# Design review: a minibinder for an Avibacterium phage tail protein

The starting design is an 85-residue, three-helix minibinder set against helices of a putative bacteriophage V tail protein from Avibacterium paragallinarum. All structures and outcomes here are computed rather than measured, and may be mistaken.

Target sequence: MPKNLTNALSEIKSLVNKGVQLYQAGKRAVDDVKNIVAVMRQLKTDPLSALNHLPQALSGLDQSLGAFSDLVGMRSVLDSVSPYLNAVGEFVQSGQAIYDTLSFAKTSFEQLDIADWDKGFAIADNALNEVIEHIDNLATTTAEMTAWVVLRNDEEENNENRD

Starting binder: MSEDEERLVIAEIKADLYFNLMFIVETGLISGRTRRLYEDVAEALRENIEEIVERLSEENRERFREHFERAKREYEEEVREERAR

Here is the predicted structure of the unmutated complex.
Amino acid sequence: MPKNLTNALSEIKSLVNKGVQLYQAGKRAVDDVKNIVAVMRQLKTDPLSALNHLPQALSGLDQSLGAFSDLVGMRSVLDSVSPYLNAVGEFVQSGQAIYDTLSFAKTSFEQLDIADWDKGFAIADNALNEVIEHIDNLATTTAEMTAWVVLRNDEEENNENRD
Amino acid sequence: MSEDEERLVIAEIKADLYFNLMFIVETGLISGRTRRLYEDVAEALRENIEEIVERLSEENRERFREHFERAKREYEEEVREERAR
């Protein structure tokens, strides 16, 4: 546990900043999946152009995935705050769910046979719906961590005034 | 660190948190329920910040205003950049 209020607030601020960064990465990942869909639509009309663009679209998704692996780099902050905030566990679970959904989608896109690319639209639709829901959960837990900051400070101020 | 300096640091952290929440509200892929939660928490945070600022020395009130205006400008730029993507 951080030893004083400002240290605790700084730790929560780090988590909230990470929440904003993951939120932005999730939005970019939504765009990345949409770009893959656009390339897949192009396969029927201009397959050589589509095949030339597919690696770039997959690379975009891979870069977005990288943002979610950074939760491991925050282990020290997560461990110091998690005993006091159930929302930290939910925050981690939401980020992991985004990573798992996108990783599964990326692997599925990479393994698609061009002849079966209609299945790619279903993979993309599922990934988009799940990621948007998980982004919403990530946002909710970020707000819950921030709310704790307000309540914690109010309790400390009240105790000082009573003393 | 004096109590007045500690209050300033706390207010500055809370202002940064406030703009982080507002960023998600203004650029959001969030449900209406989550947006309402954000707006409620941001309002509570704003009110709490105002209470802290009223207890600051005049010198530290001015330091807070400078921090707040800087954070606000950064937030506005980040919102514009995100909406342009």

The binder's first helix runs along the target's Leu9, Lys13, Val16, Val20 and Tyr23. The following loop meets target Tyr23, Lys27 and Asp136, and the second helix covers the target from Ala139 to Val150. The third helix adds a salt bridge to target Lys27. Each round mutates the template, the best binder so far, and is compared with it.

## Round 1: L29F and Y38N

Binder Leu29, in the loop, leans on target Lys27 and makes a backbone hydrogen bond to Tyr23. Binder Tyr38 rests on target Ala139 and Ala143, hydrogen-bonding to the Ala139 backbone. With both mutations, binding is likely to be better, and this becomes the template.

Phe29 keeps the backbone bond and spreads across target Tyr23, Lys27, Val30, Ile132 and Ile135. Asn38 keeps its hydrogen bond but gives up the packing. The ring plausibly fills a hydrophobic patch that leucine underuses, though the credit cannot be divided.

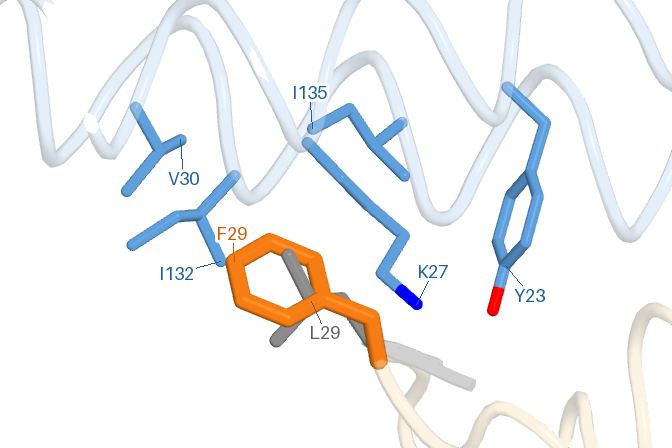
L29F beside target Tyr23, Lys27, Val30, Ile132 and Ile135, with the old side chain gray, the new one orange and target residues blue. Dashes in these pictures mark polar contacts in a single prediction; only those that persist from model to model count as bonds in the text.

## Round 2: V9A and F23A

In the first helix, binder Val9 touches target Thr6, while Phe23 covers target Val20, Tyr23 and Gln24. Introducing the alanines lowers predicted affinity, so the template stands.

Ala9 has no lasting contact and Ala23 only grazes target Gln24. Less buried hydrophobic surface is the likely cost.

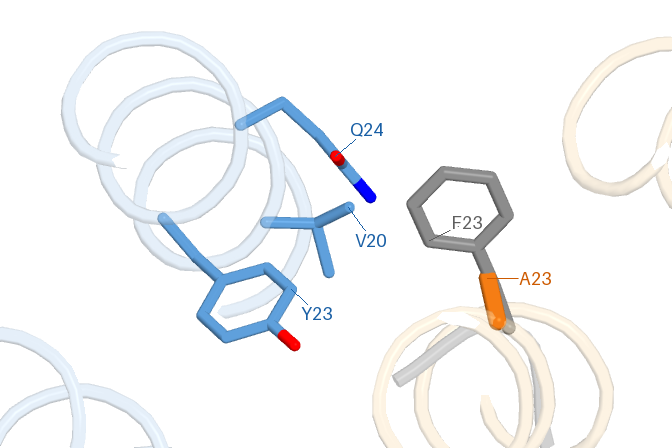
F23A beside target Val20, Tyr23 and Gln24.

## Round 3: F23H and N48D

Binder Phe23 lies over target Val20, Tyr23 and Gln24, and Asn48, in the second helix, brushes target Asn153 and Asp154. Per the model, binding moves neither up nor down, and the template is kept.

His23 loses target Tyr23 but still covers Val20 and Gln24, hydrogen-bonding to the latter. Asp48 only skims target Val150. The new bond may offset the smaller ring.

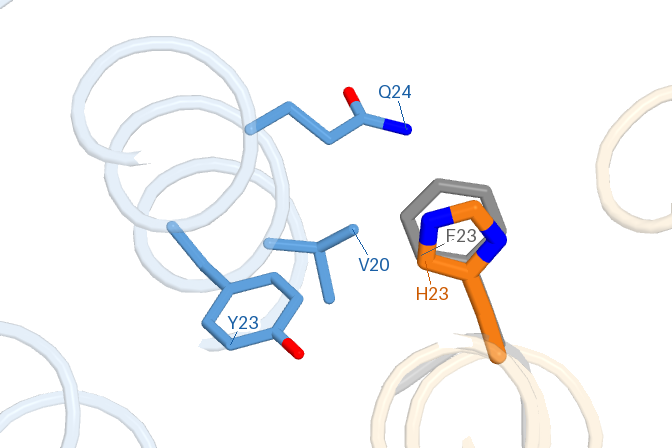
F23H beside target Val20, Tyr23 and Gln24.

## Round 4: E51T and E82A

Binder Glu51 has no steady target partner, whereas Glu82, in the third helix, hydrogen-bonds to target Gln24 and forms a salt bridge with Lys27. Our model suggests that the pair hinders recognition, and it is dropped.

Neither new residue engages the target. The lost charge pair is the simplest explanation, although E51T could affect the binder's own helix.

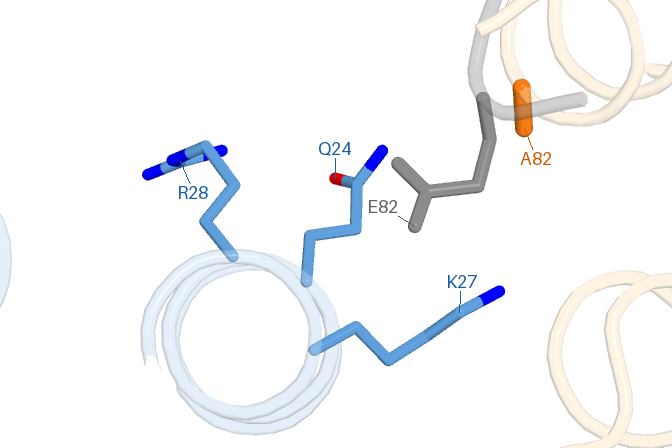
E82A beside target Gln24, Lys27 and Arg28.

## Round 5: F23Y and N38D

Binder Phe23 sits on target Val20, Tyr23 and Gln24, and Asn38 bonds to the target's Ala139 backbone. If both mutations are made, binding is likely to be far poorer, so the template stays.

No reliable complex emerges, leaving no contacts to read. Aspartate normally cannot donate a hydrogen bond to a backbone carbonyl, and tyrosine's hydroxyl may fit badly, but both ideas are conjecture.

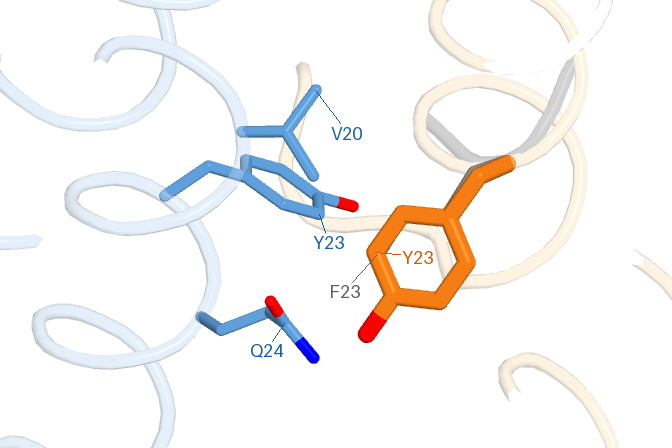
F23Y laid onto the template's pose, beside target Val20, Tyr23 and Gln24.

## Round 6: N38Q and V41L

In the second helix, binder Asn38 bonds to target Ala139, and Val41 nestles against target Thr146 and Ala147. Introducing these longer side chains sharply lowers predicted affinity, and both are discarded.

Gln38 keeps the bond and touches target Ala143, while Leu41 trades Thr146 for Ala143. Binder Leu17, Leu21 and Leu37 each lose some packing. Since the larger Tyr38 fits in the starting design, Leu41 is the likelier wedge between the helices.

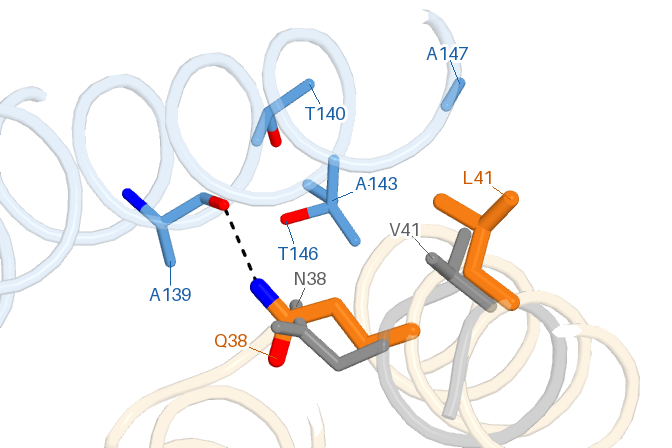
V41L and N38Q beside target Ala139, Thr140, Ala143, Thr146 and Ala147.

## Round 7: I13V and R85D

Binder Ile13 contacts target Leu9 and Lys13. The terminal Arg85 forms a salt bridge with target Asp31, despite lying against the like-charged Arg28. Per the model, binding moves downward, and the template holds.

Val13 keeps the same partners, but Asp85 disengages. The broken salt bridge, thinner packing from valine, or both may be responsible.

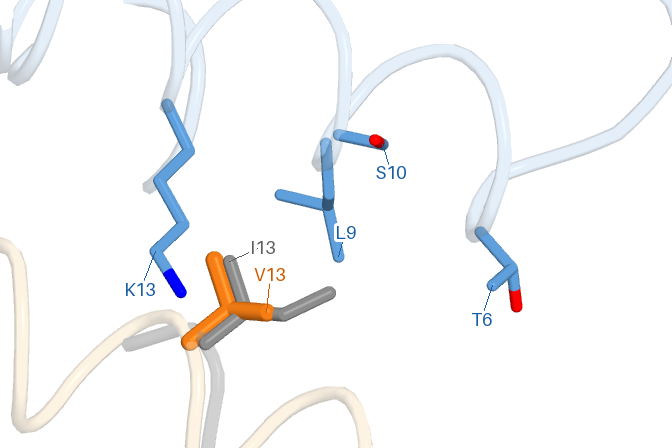
I13V beside target Thr6, Leu9, Ser10 and Lys13.

## Round 8: F29L and V41A

Binder Phe29 fills the target patch around Val30, Ile132 and Ile135, and Val41 meets target Thr146 and Ala147. Our model suggests that these mutations greatly hinder recognition, so neither is kept.

Leu29 retains only its backbone bond to target Tyr23. Ala41 touches target Ala143 and Thr146 but leaves Ala147, and the first helix sheds contacts too. Both sites are probably underfilled.

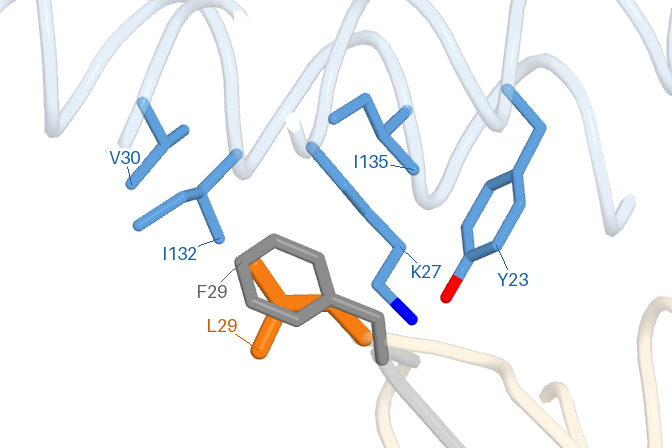
F29L beside target Tyr23, Lys27, Val30, Ile132 and Ile135.

## Round 9: I24V and T34Y

Binder Ile24 sits among target Val20, Tyr23 and Thr142. Thr34, in the second helix, rests on target Ala139 and hydrogen-bonds to Asp136 and Thr140. With both mutations, binding is likely to be much poorer, and the template remains.

The variant has no dependable placement. Tyrosine may be too bulky for threonine's close polar fit, and valine may leave a gap.

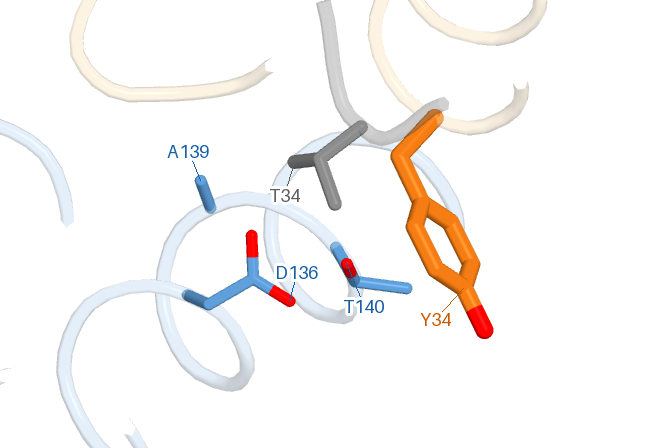
T34Y beside target Asp136, Ala139 and Thr140.

## Round 10: K14S and L17E

Binder Lys14 lies along target Val149 and Asn153. Leu17, midway along the first helix, nests among target Lys13, Val16, Thr146 and Val149. Introducing the pair steeply lowers predicted affinity, and it is set aside.

Ser14 loses contact, Glu17 keeps only target Val16, and neighboring binder residues loosen. A charge in this largely nonpolar pocket is probably costly.

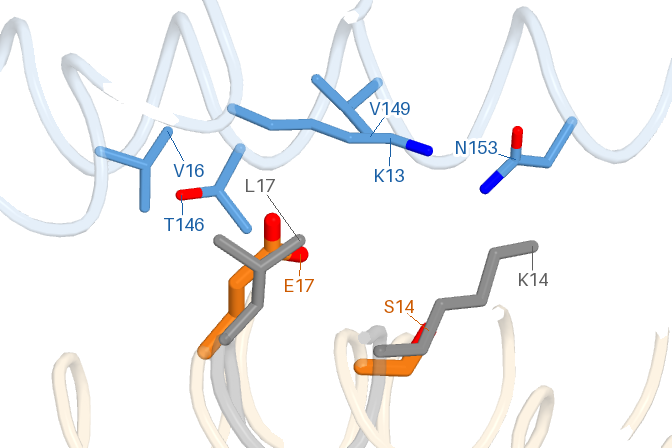
L17E and K14S beside target Lys13, Val16, Thr146, Val149 and Asn153.

## Round 11: E6Q and F23M

Binder Glu6 lightly touches target Pro2 and Thr6, while Phe23 covers target Val20, Tyr23 and Gln24. Per the model, binding moves far downward, leaving the template in place.

Gln6 has no stable partner, and Met23 merely brushes target Val20 and Gln24. A flat ring may suit this surface better than a flexible chain, though the contacts do not explain why the drop exceeds that of the alanine pair.

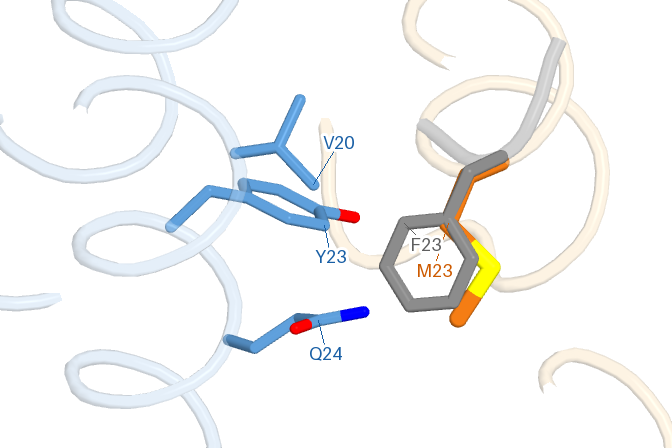
F23M beside target Val20, Tyr23 and Gln24.

## Round 12: L17A and E82K

Binder Leu17 occupies the pocket between target Val16 and Val149, and Glu82 pairs with target Lys27. Our model suggests that the mutations severely hinder recognition, and they are not adopted.

No trustworthy pose is found. Alanine would presumably leave a cavity, while lysine would face a like charge.

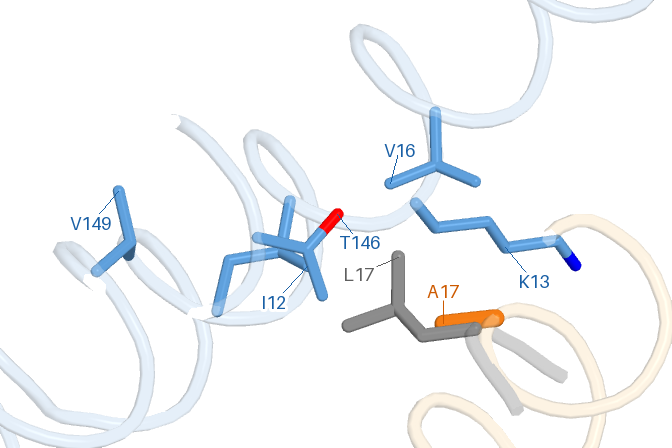
L17A beside target Ile12, Lys13, Val16, Thr146 and Val149.

## Round 13: L17N and T27P

Binder Leu17 packs between target Val16 and Val149. Thr27, ending the first helix, hydrogen-bonds to target Tyr23 and makes a backbone bond to Lys27. If both are mutated, binding is likely to be far poorer, so the template is unchanged.

The complex is too uncertain to interpret. Asparagine may be too polar for the pocket, and proline could distort the helix end.

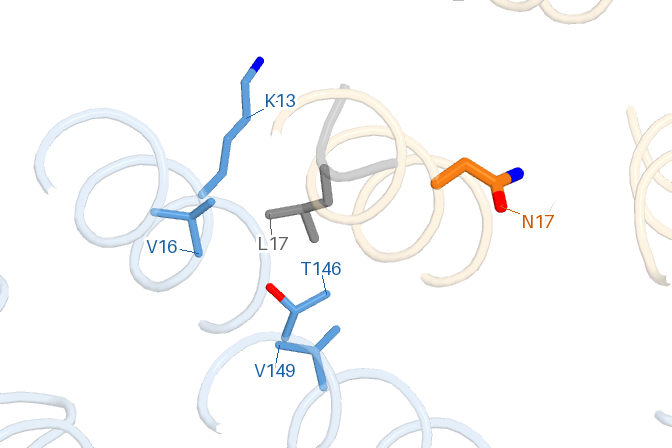
L17N laid onto the template's pose, beside target Lys13, Val16, Thr146 and Val149.

## Round 14: L17F and L37M

Binder Leu17 contacts target Lys13, Val16, Thr146 and Val149, while Leu37, in the second helix, rests on target Thr140 and Ala143. Introducing the pair greatly lowers predicted affinity, and it is passed over.

Both keep their partners, with Phe17 adding target Ile12 and Met37 adding Glu144, but binder Ile24 leaves target Val20. These contacts do not explain so large a fall, though the ring may overfill the pocket.

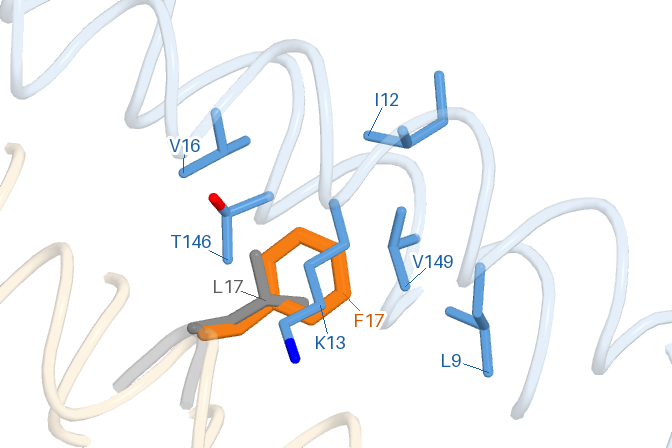
L17F beside target Leu9, Ile12, Lys13, Val16, Thr146 and Val149.

## Round 15: E3R and N48Q

Binder Glu3, near the N-terminus, has no regular target contact, and Asn48 only skirts target Asn153 and Asp154. Per the model, binding moves upward, and this becomes the template.

Arg3 reaches target Glu160. Gln48 lies against target Val150 and Asn153 and hydrogen-bonds to the Val150 backbone, while binder Ala44 and Leu45 gain packing. Complementary charge and glutamine's longer reach may both help.

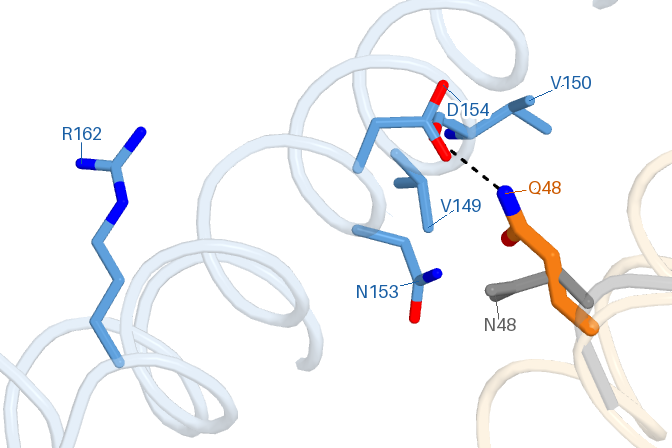
N48Q beside target Val149, Val150, Asn153, Asp154 and Arg162.

## The resulting design

The best design carries E3R, L29F, Y38N and N48Q. It is predicted to bind far better than the start, with a confidently modelled interface.

Final binder: MSRDEERLVIAEIKADLYFNLMFIVETGFISGRTRRLNEDVAEALREQIEEIVERLSEENRERFREHFERAKREYEEEVREERAR

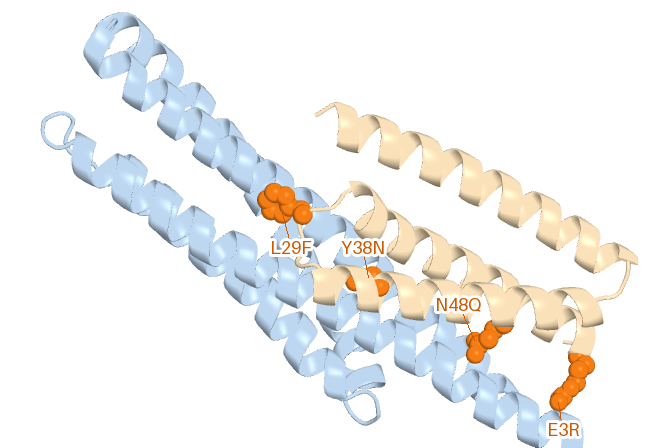
The final complex, with the target pale blue, the binder pale orange and side chains that differ from the start as orange spheres.

## What this target wants

Because mutations come in pairs, preferences at single positions are inferences. The predictions favor a closely fitted hydrophobic core on the binder: leucine at 17 between target Val16 and Val149, isoleucine at 24 by Val20, and valine at 41 against Thr146 and Ala147. They also favor phenylalanine at 29 by target Ile132 and Ile135, and phenylalanine, or possibly histidine, at 23.

Around that core, they favor hydrogen bonds from binder Thr34 to target Asp136 and Thr140, from Asn38 to Ala139, and from Gln48 to Val150. At the edges, binder Glu82 suits target Lys27, Arg85 suits Asp31, and Arg3, Arg7 and Arg55 suit the acidic stretch around Glu160.

The predictions argue against polar, smaller or larger replacements at binder position 17, resizing 41, adding bulk at 34, losing the ring at 23 or 29, and removing or reversing the charges at 82 and 85.